User: Which surface does this nanobody cover on its target, a large polyvalent protein associated domain-containing protein from Eubacteriales?

Target: MSDIEEILAALTPKWFDRATVYTGSEGEFRYRFRREKETVSAAVYTRLCYEKAEDVEEREFPRDEQGVESLRQWVAERYQSFLSSNKG

Starting nanobody: QVQLVESGGGLVQAGDSLRLSCAASGLTIGNALMGWFRQAPGREREFVASIDGYYGSTYGTDSVKGRFAISRDNAKNTMYLQMNSLKPEDTAVYYCAAFTTDRDGYISRYWGQGTQVTVSS

Here is the predicted structure of the unmutated complex.
């Protein structure tokens, strides 16, 4: 289990109430979560910081159990896509 | 220096209960997302349950729902996993984990060394 898979598995909706921004990485794959009023925005990108990266993909999820499950799946899918692209 | 030390594992029979403990030092569990993971021989490590140390909100996998309960005692800086109705497929090394963020939001991970749980049929 990779670092990102471990964090994704453990997430709870209330975790996002602890801070506004959460940032992590797995090698060149980078991710950022930002708490909004009733949602959380998840961003994935590579190489640069969030503000300067040219390849940011971003999606909002409800801050509830179902929304966190969707966030887990989406970020995991983006990570697998990144791994496939970088094996080639 | 952060340390997470698991205890409470052992050899038990199917249907028995065990309570695992994870004592933390060098971090305050009330500021962390705490979790239990397990690894059976020949398998990848898998998530079991998590608890938000501040809010107390919990999450657990379907395979253990209704049988395992995660909890914490912030005064003792200790997390627990109450395991009931144990099955042979619960046999694994159980690890506690802590996920923290610094003031800039960067996530750090910490792991214990693990405690063995063996459930015989």
């Amino acid at each position: 289990m990779s670092d990102i898979e471990e964090i994704l598995a453990a997430l709870t909706p209330k975790w996002f109430d602890r801070a506004t921004v959460y940032t992590g990485s797995e090698g060149e794959f980078r991710y950022r979560f930002r708490r909004e009023k009733e949602t959380v925005s998840a961003a994935v990108y590579t190489r640069l910081c969030y503000e300067k990266a040219e390849d940011v993909e971003e999606r909002e999820f409800p801050r509830d159990e179902q929304g966190v499950e969707s966030l887990r799946q989406w970020v995991a899918e983006r990570y697998q896509s990144f791994l496939s692209s970088n094996k080639g | 220096q952060v340390q997470l030390v698991e205890s409470g594992g052992g050899l038990v029979q199917a249907g028995d209960s065990l309570r695992l403990s994870c004592a933390a030092s060098g971090l305050t569990i009330g500021n962390a997302l705490m979790g239990w993971f397990r690894q059976a021989p020949g398998r990848e490590r898998e998530f079991v349950a998590s608890i938000d140390g501040y809010y107390g909100s919990t999450y657990g996998t379907d395979s253990v729902k209704g049988r395992f309960a995660i909890s914490r005692d912030n005064a003792k800086n200790t997390m627990y996993l109450q395991m009931n109705s144990l099955k042979p497929e619960d046999t694994a090394v159980y690890y506690c984990a802590a996920f923290t963020t610094d003031r800039d939001g960067y996530i750090s991970r910490y792991w214990g060394q693990g405690t063995q749980v063996t459930v015989s049929s």

Model: It covers the target's helical N-terminal region, including A10, W15 and R18, and the strand carrying Y22 and T23. Nanobody numbering is sequential along the chain. All structures and outcomes here are computed, and none is experimentally confirmed.

User: Binder Y59, in CDR2, rests against target R72. How does Y59F change binding?

Model: Predicted binding stays about the same. Phenylalanine still meets R72, so the hydroxyl seems dispensable.

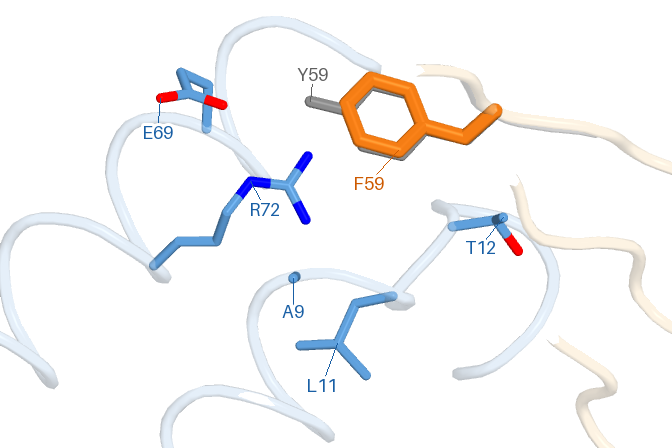
Y59F near target A9 and R72, with the old side chain gray, the new one orange and target residues blue. Throughout, dashed lines are the polar contacts of just the one model drawn; a bond that most other predictions lack is treated as absent in the text.

User: In CDR3, T101 contacts target W15 and Y22. Would T101P make a stronger or weaker binder?

Model: Stronger, by prediction, so it becomes the parent. Proline keeps both aromatic contacts and may stiffen the loop. Binder Y106 shifts from target T23 to G24, and both it and binder R109 gain hydrogen bonds to target S25.

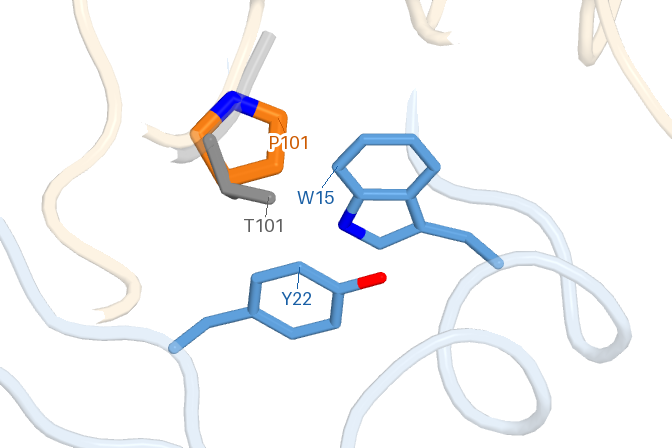
T101P beside target W15 and Y22.

User: D52, in CDR2, forms a salt bridge with target R18. What is expected of D52R?

Model: Binding is likely far below the parent's. No reliable pose emerges, plausibly because a long, positive side chain suits neither the space nor the charge near target K14 and R18.

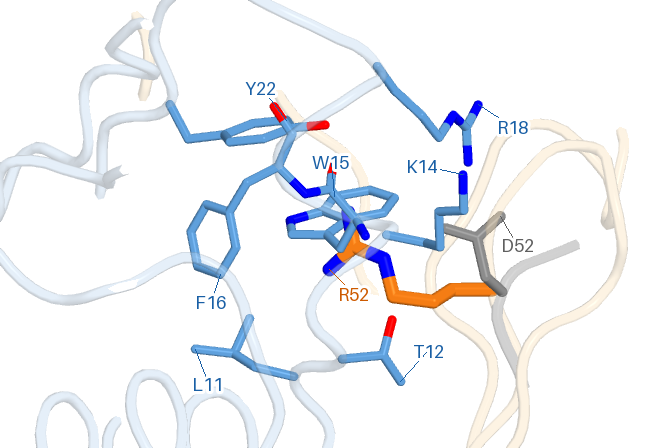
D52R laid onto the parent's pose, near target K14, W15 and R18.

User: S57, in CDR2, touches target K14. Does S57A bind more tightly?

Model: No, modelled binding is essentially unchanged. Alanine keeps the contact, suggesting this hydroxyl adds little.

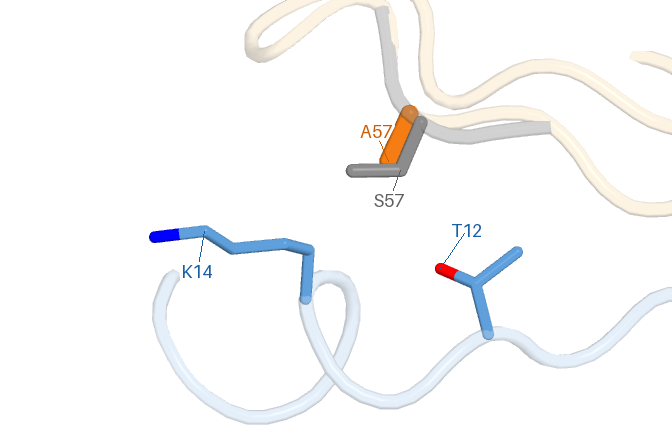
S57A beside target T12 and K14.

User: L33, in CDR1, sits against target A10, L11 and W15, while T100, in CDR3, has no steady partner. Does L33V+T100E disrupt association?

Model: Yes, severely, in the prediction. Valine loses L11, and glutamate finds no lasting contact. An underfilled hydrophobic patch is plausible, but the mutations' effects cannot be separated.

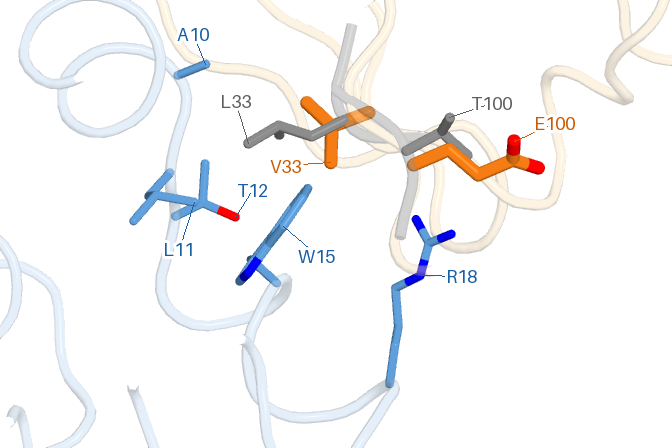
L33V+T100E with target A10, L11, W15 and R18.

User: In CDR2, Y54 leans on target R18, and Y55 on K14, D17 and R18. What does Y54L+Y55F do?

Model: It erodes predicted binding. Leucine still touches R18, but phenylalanine no longer does. Tyrosine's polar-tipped ring may suit this charged patch better, though either mutation could be responsible.

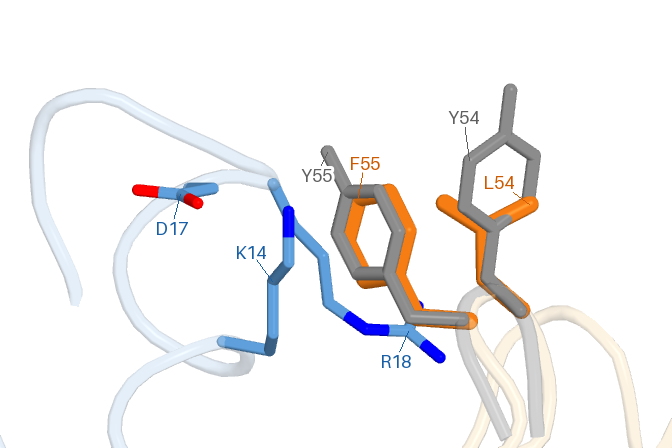
Y54L+Y55F with target K14, D17 and R18.

User: T100 makes no lasting target contact. Is T100D stronger or weaker?

Model: Stronger in the model, and it is carried forward. Aspartate has no steady partner either, although binder Y106 regains target T23. The contacts don't readily explain the gain; loop shape or longer-range electrostatics might.

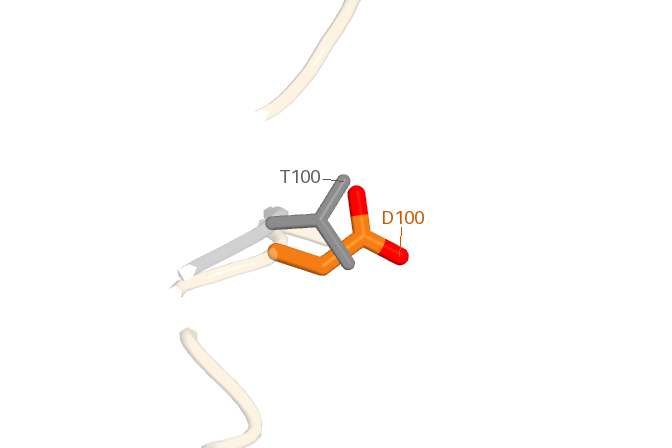
T100D, with no target residue close enough to draw.

User: G105, in CDR3, hydrogen-bonds to target T23, backbone to backbone. What is the outlook for G105F?

Model: Likely greatly impaired, with no dependable pose. Pairing with the target strand may need glycine's small size or backbone flexibility.

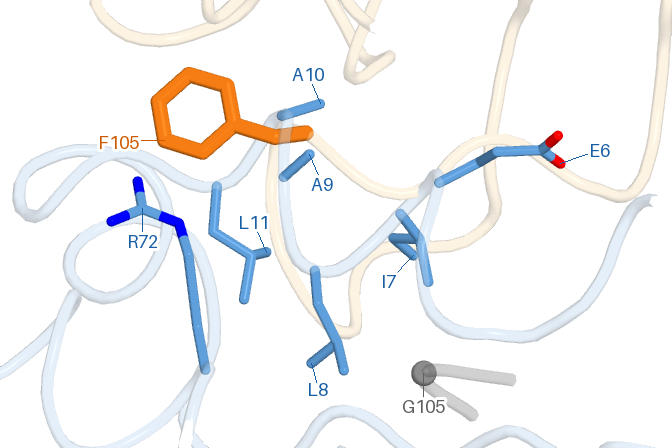
G105F laid onto the parent's pose, with target I7, A10 and L11.

User: The backbone of N31, in CDR1, bonds to target R18, and P101 contacts target W15 and Y22. Does N31V+P101L bind more tightly?

Model: No, predicted binding is weaker. Valine keeps the bond and lies against R18, but both CDR2 tyrosines lose that arginine, and leucine misses W15. Either loss could matter.

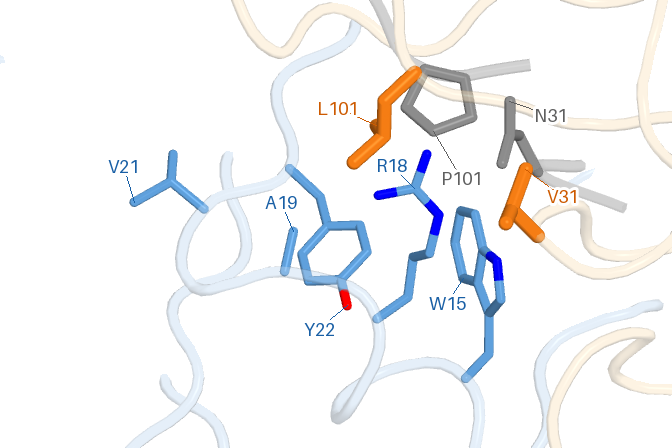
N31V+P101L with target W15, R18 and Y22.

User: In the current parent, D52 only grazes target K14, W15 and R18. Does D52Q disrupt association?

Model: Yes, the predicted loss is large, and the pose is uncertain. Like arginine, glutamine is longer than aspartate and lacks its negative charge, so size, charge or both may matter.

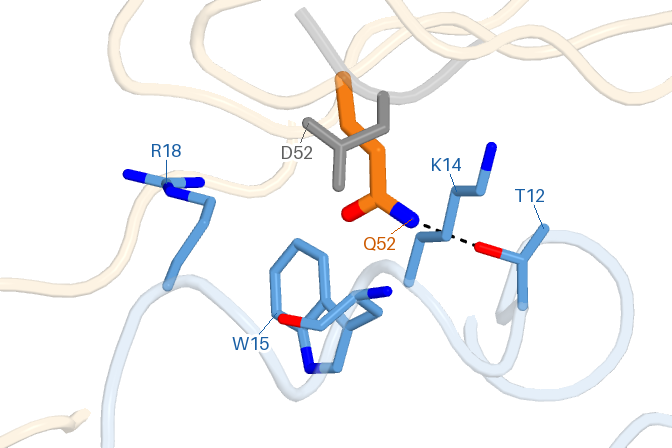
D52Q near target K14, W15 and R18.

User: How does L33M, on its own, affect binding where leucine meets target A10, L11 and W15?

Model: It sharply erodes predicted binding. Methionine touches all three, so lost contacts are no explanation. Leucine's particular shape may simply fit better.

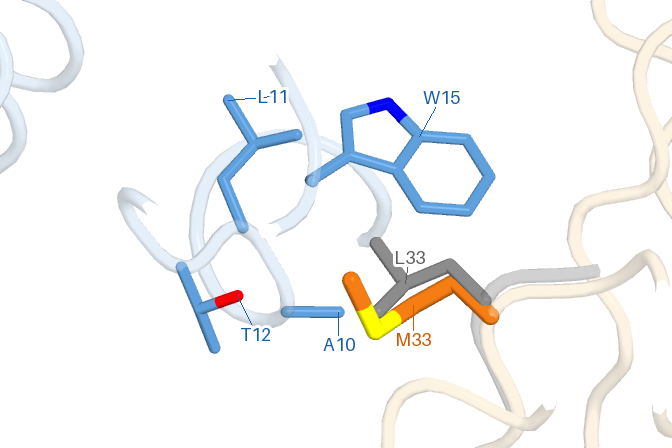
L33M against target A10, L11 and W15.

User: R109, in CDR3, now bonds to the backbone of target S25 and forms a salt bridge with E26. Is R109Q stronger or weaker?

Model: Neither; the prediction is comparable. Glutamine instead touches target D3 and hydrogen-bonds to its backbone, perhaps offsetting the lost bonds.

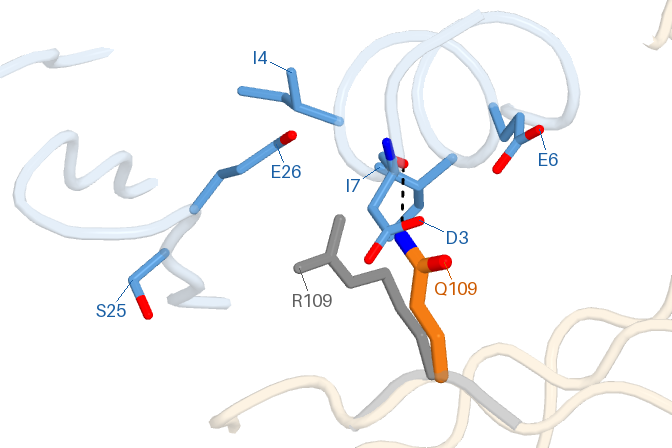
R109Q with target D3, S25 and E26.

User: What is expected of S57K, where serine touches target K14?

Model: Binding is likely impaired. The contact persists but brings two positive charges together, a possible cost that alanine avoids.

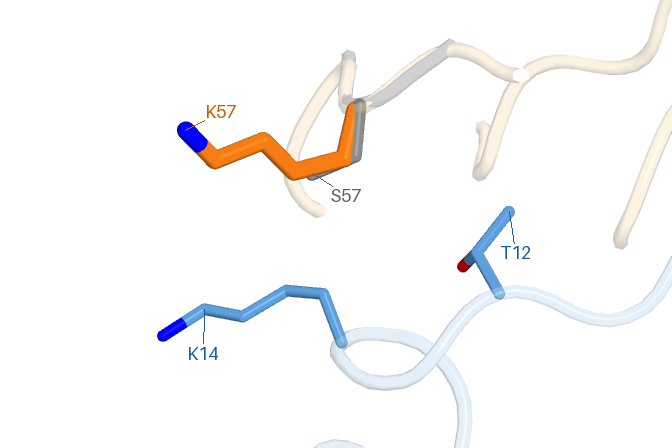
S57K beside target T12 and K14.

User: Y55 covers target K14, D17 and R18, and G105 pairs with target T23. Does Y55E+G105V bind more tightly?

Model: No, modelled binding is much weaker. Glutamate trades the ring's broad contact for a salt bridge with K14. Valine still bonds to T23, but binder Y106 and R109 lose their bonds to target S25. Both mutations may contribute.

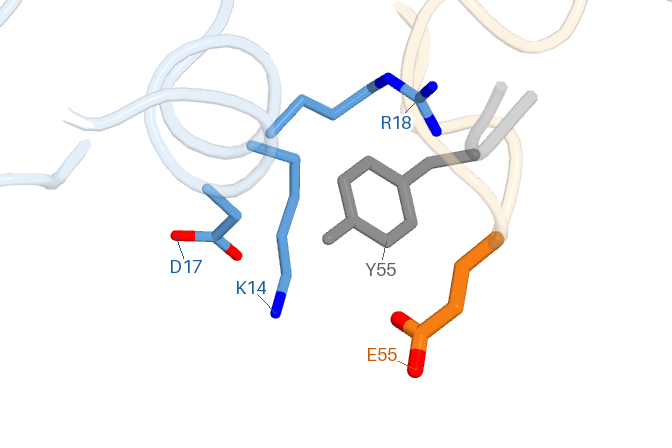
Y55E with target K14, D17 and R18.

User: Y54 lies against target R18. Does Y54Q disrupt association?

Model: Yes, it is predicted to. Glutamine keeps the contact and even adds a hydrogen bond, suggesting that an aromatic face serves this arginine better.

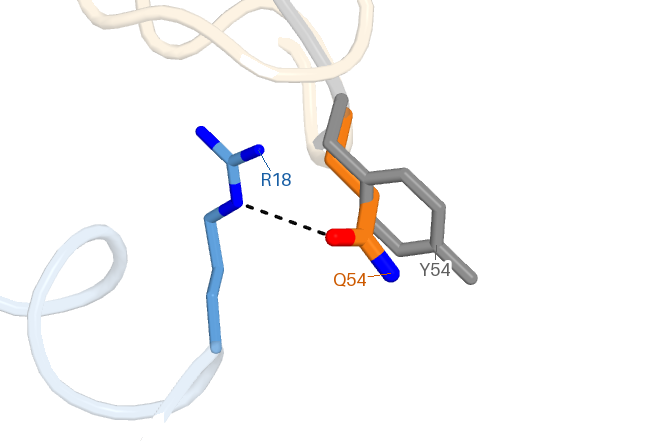
Y54Q beside target R18.

User: How does Y55I change binding, given tyrosine's reach across target K14, D17 and R18?

Model: It erodes computed binding. Isoleucine touches only K14, probably being too short to span the patch.

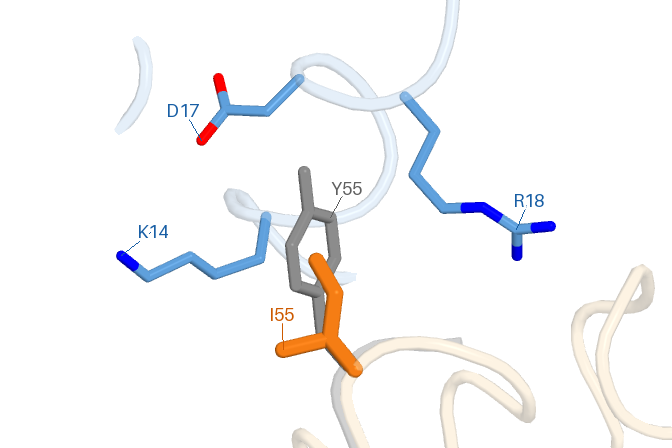
Y55I with target K14, D17 and R18.

User: I107, in CDR3, contacts target I7 and Y22 and pairs with the backbone of T23. Is I107M stronger or weaker?

Model: Neither, by prediction. Methionine exchanges I7 for target W15 and keeps the rest, so the position seems to allow some hydrophobic variety.

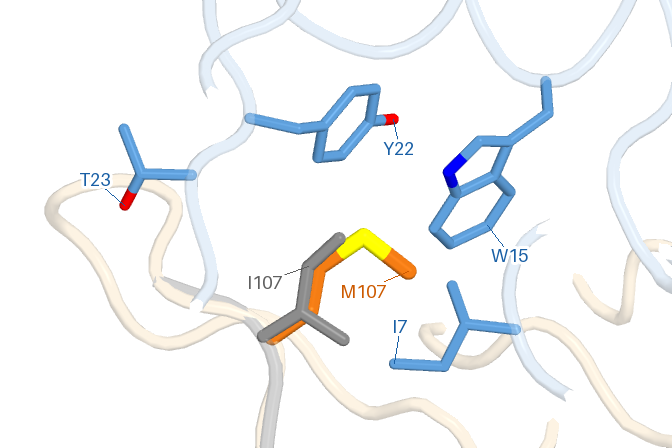
I107M among target I7, W15, Y22 and T23.

User: Y59 touches target R72, and R109 bonds to target S25 and E26. What is the outlook for Y59N+R109T?

Model: Likely improved, making it the new parent. Asparagine hydrogen-bonds to the backbone of target A9, threonine rests on target D3, and binder W111 gains a hydrogen bond to D3. Shorter side chains may settle better against this helix, but neither mutation can be credited alone.

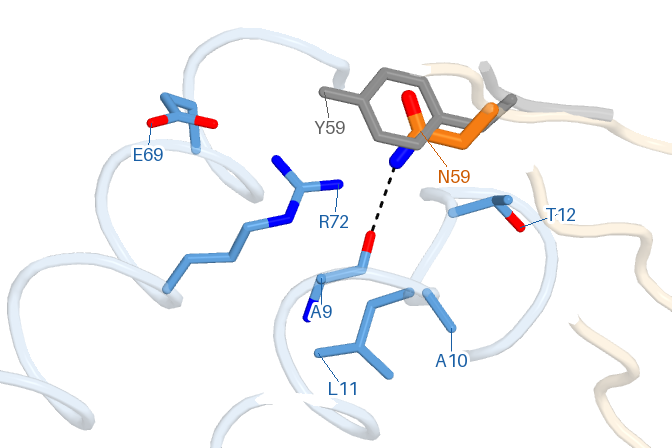
Y59N near target A9, A10 and R72.

User: L33 contacts target A10, L11 and W15, and T109 touches target D3. Does L33I+T109R bind more tightly?

Model: No, predicted binding is weaker. Isoleucine keeps all three contacts. Arginine regains target S25 and E26, while binder W111 loses its bond to D3. That loss or isoleucine's different branching could be responsible.

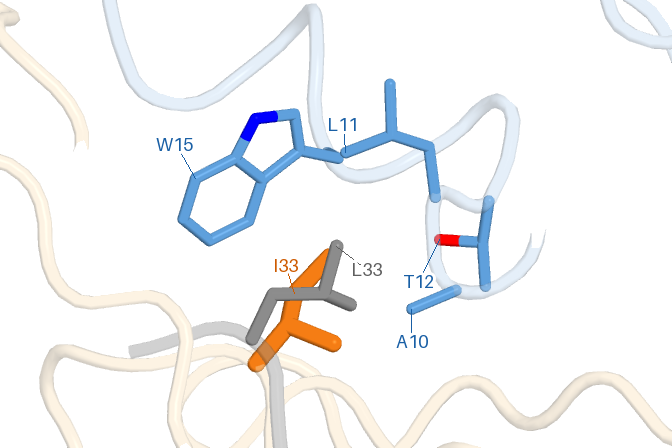
L33I against target A10, L11 and W15.

User: Which design is best overall?

Model: The one carrying Y59N+T100D+T101P+R109T. It is predicted to bind far better than the start, with a confidently modelled interface.

Final nanobody: QVQLVESGGGLVQAGDSLRLSCAASGLTIGNALMGWFRQAPGREREFVASIDGYYGSTNGTDSVKGRFAISRDNAKNTMYLQMNSLKPEDTAVYYCAAFDPDRDGYISTYWGQGTQVTVSS

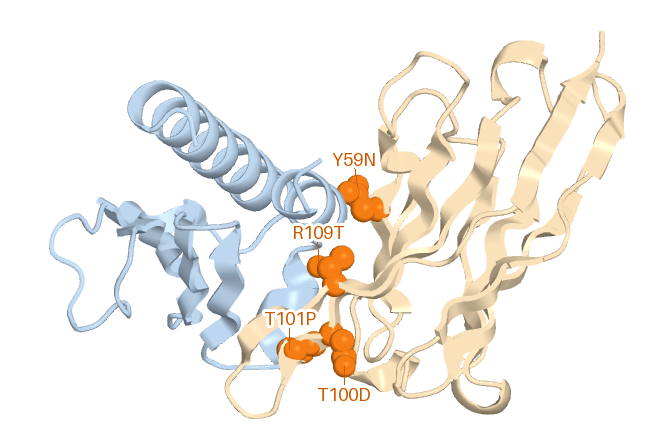
The final complex, with the target pale blue, the binder pale orange and the mutated side chains as orange spheres.

User: What does this target want from a binder?

Model: The predictions favor leucine at binder position 33 against target A10, L11 and W15, with binder F47 and F99 also covering the first helix. They favor tyrosines at 54 and 55 over the charged patch around target R18, aspartate at 52 and a small residue at 57.

In CDR3, they favor D100, P101 against target W15 and Y22, and glycine at 105 with a hydrophobic residue at 107, both pairing with target T23. The short, polar N59 and T109 are favored as a pair.

They argue against longer side chains at 52, bulk at 105, lysine at 57, non-aromatic replacements for the two tyrosines, and even a conservative swap at 33.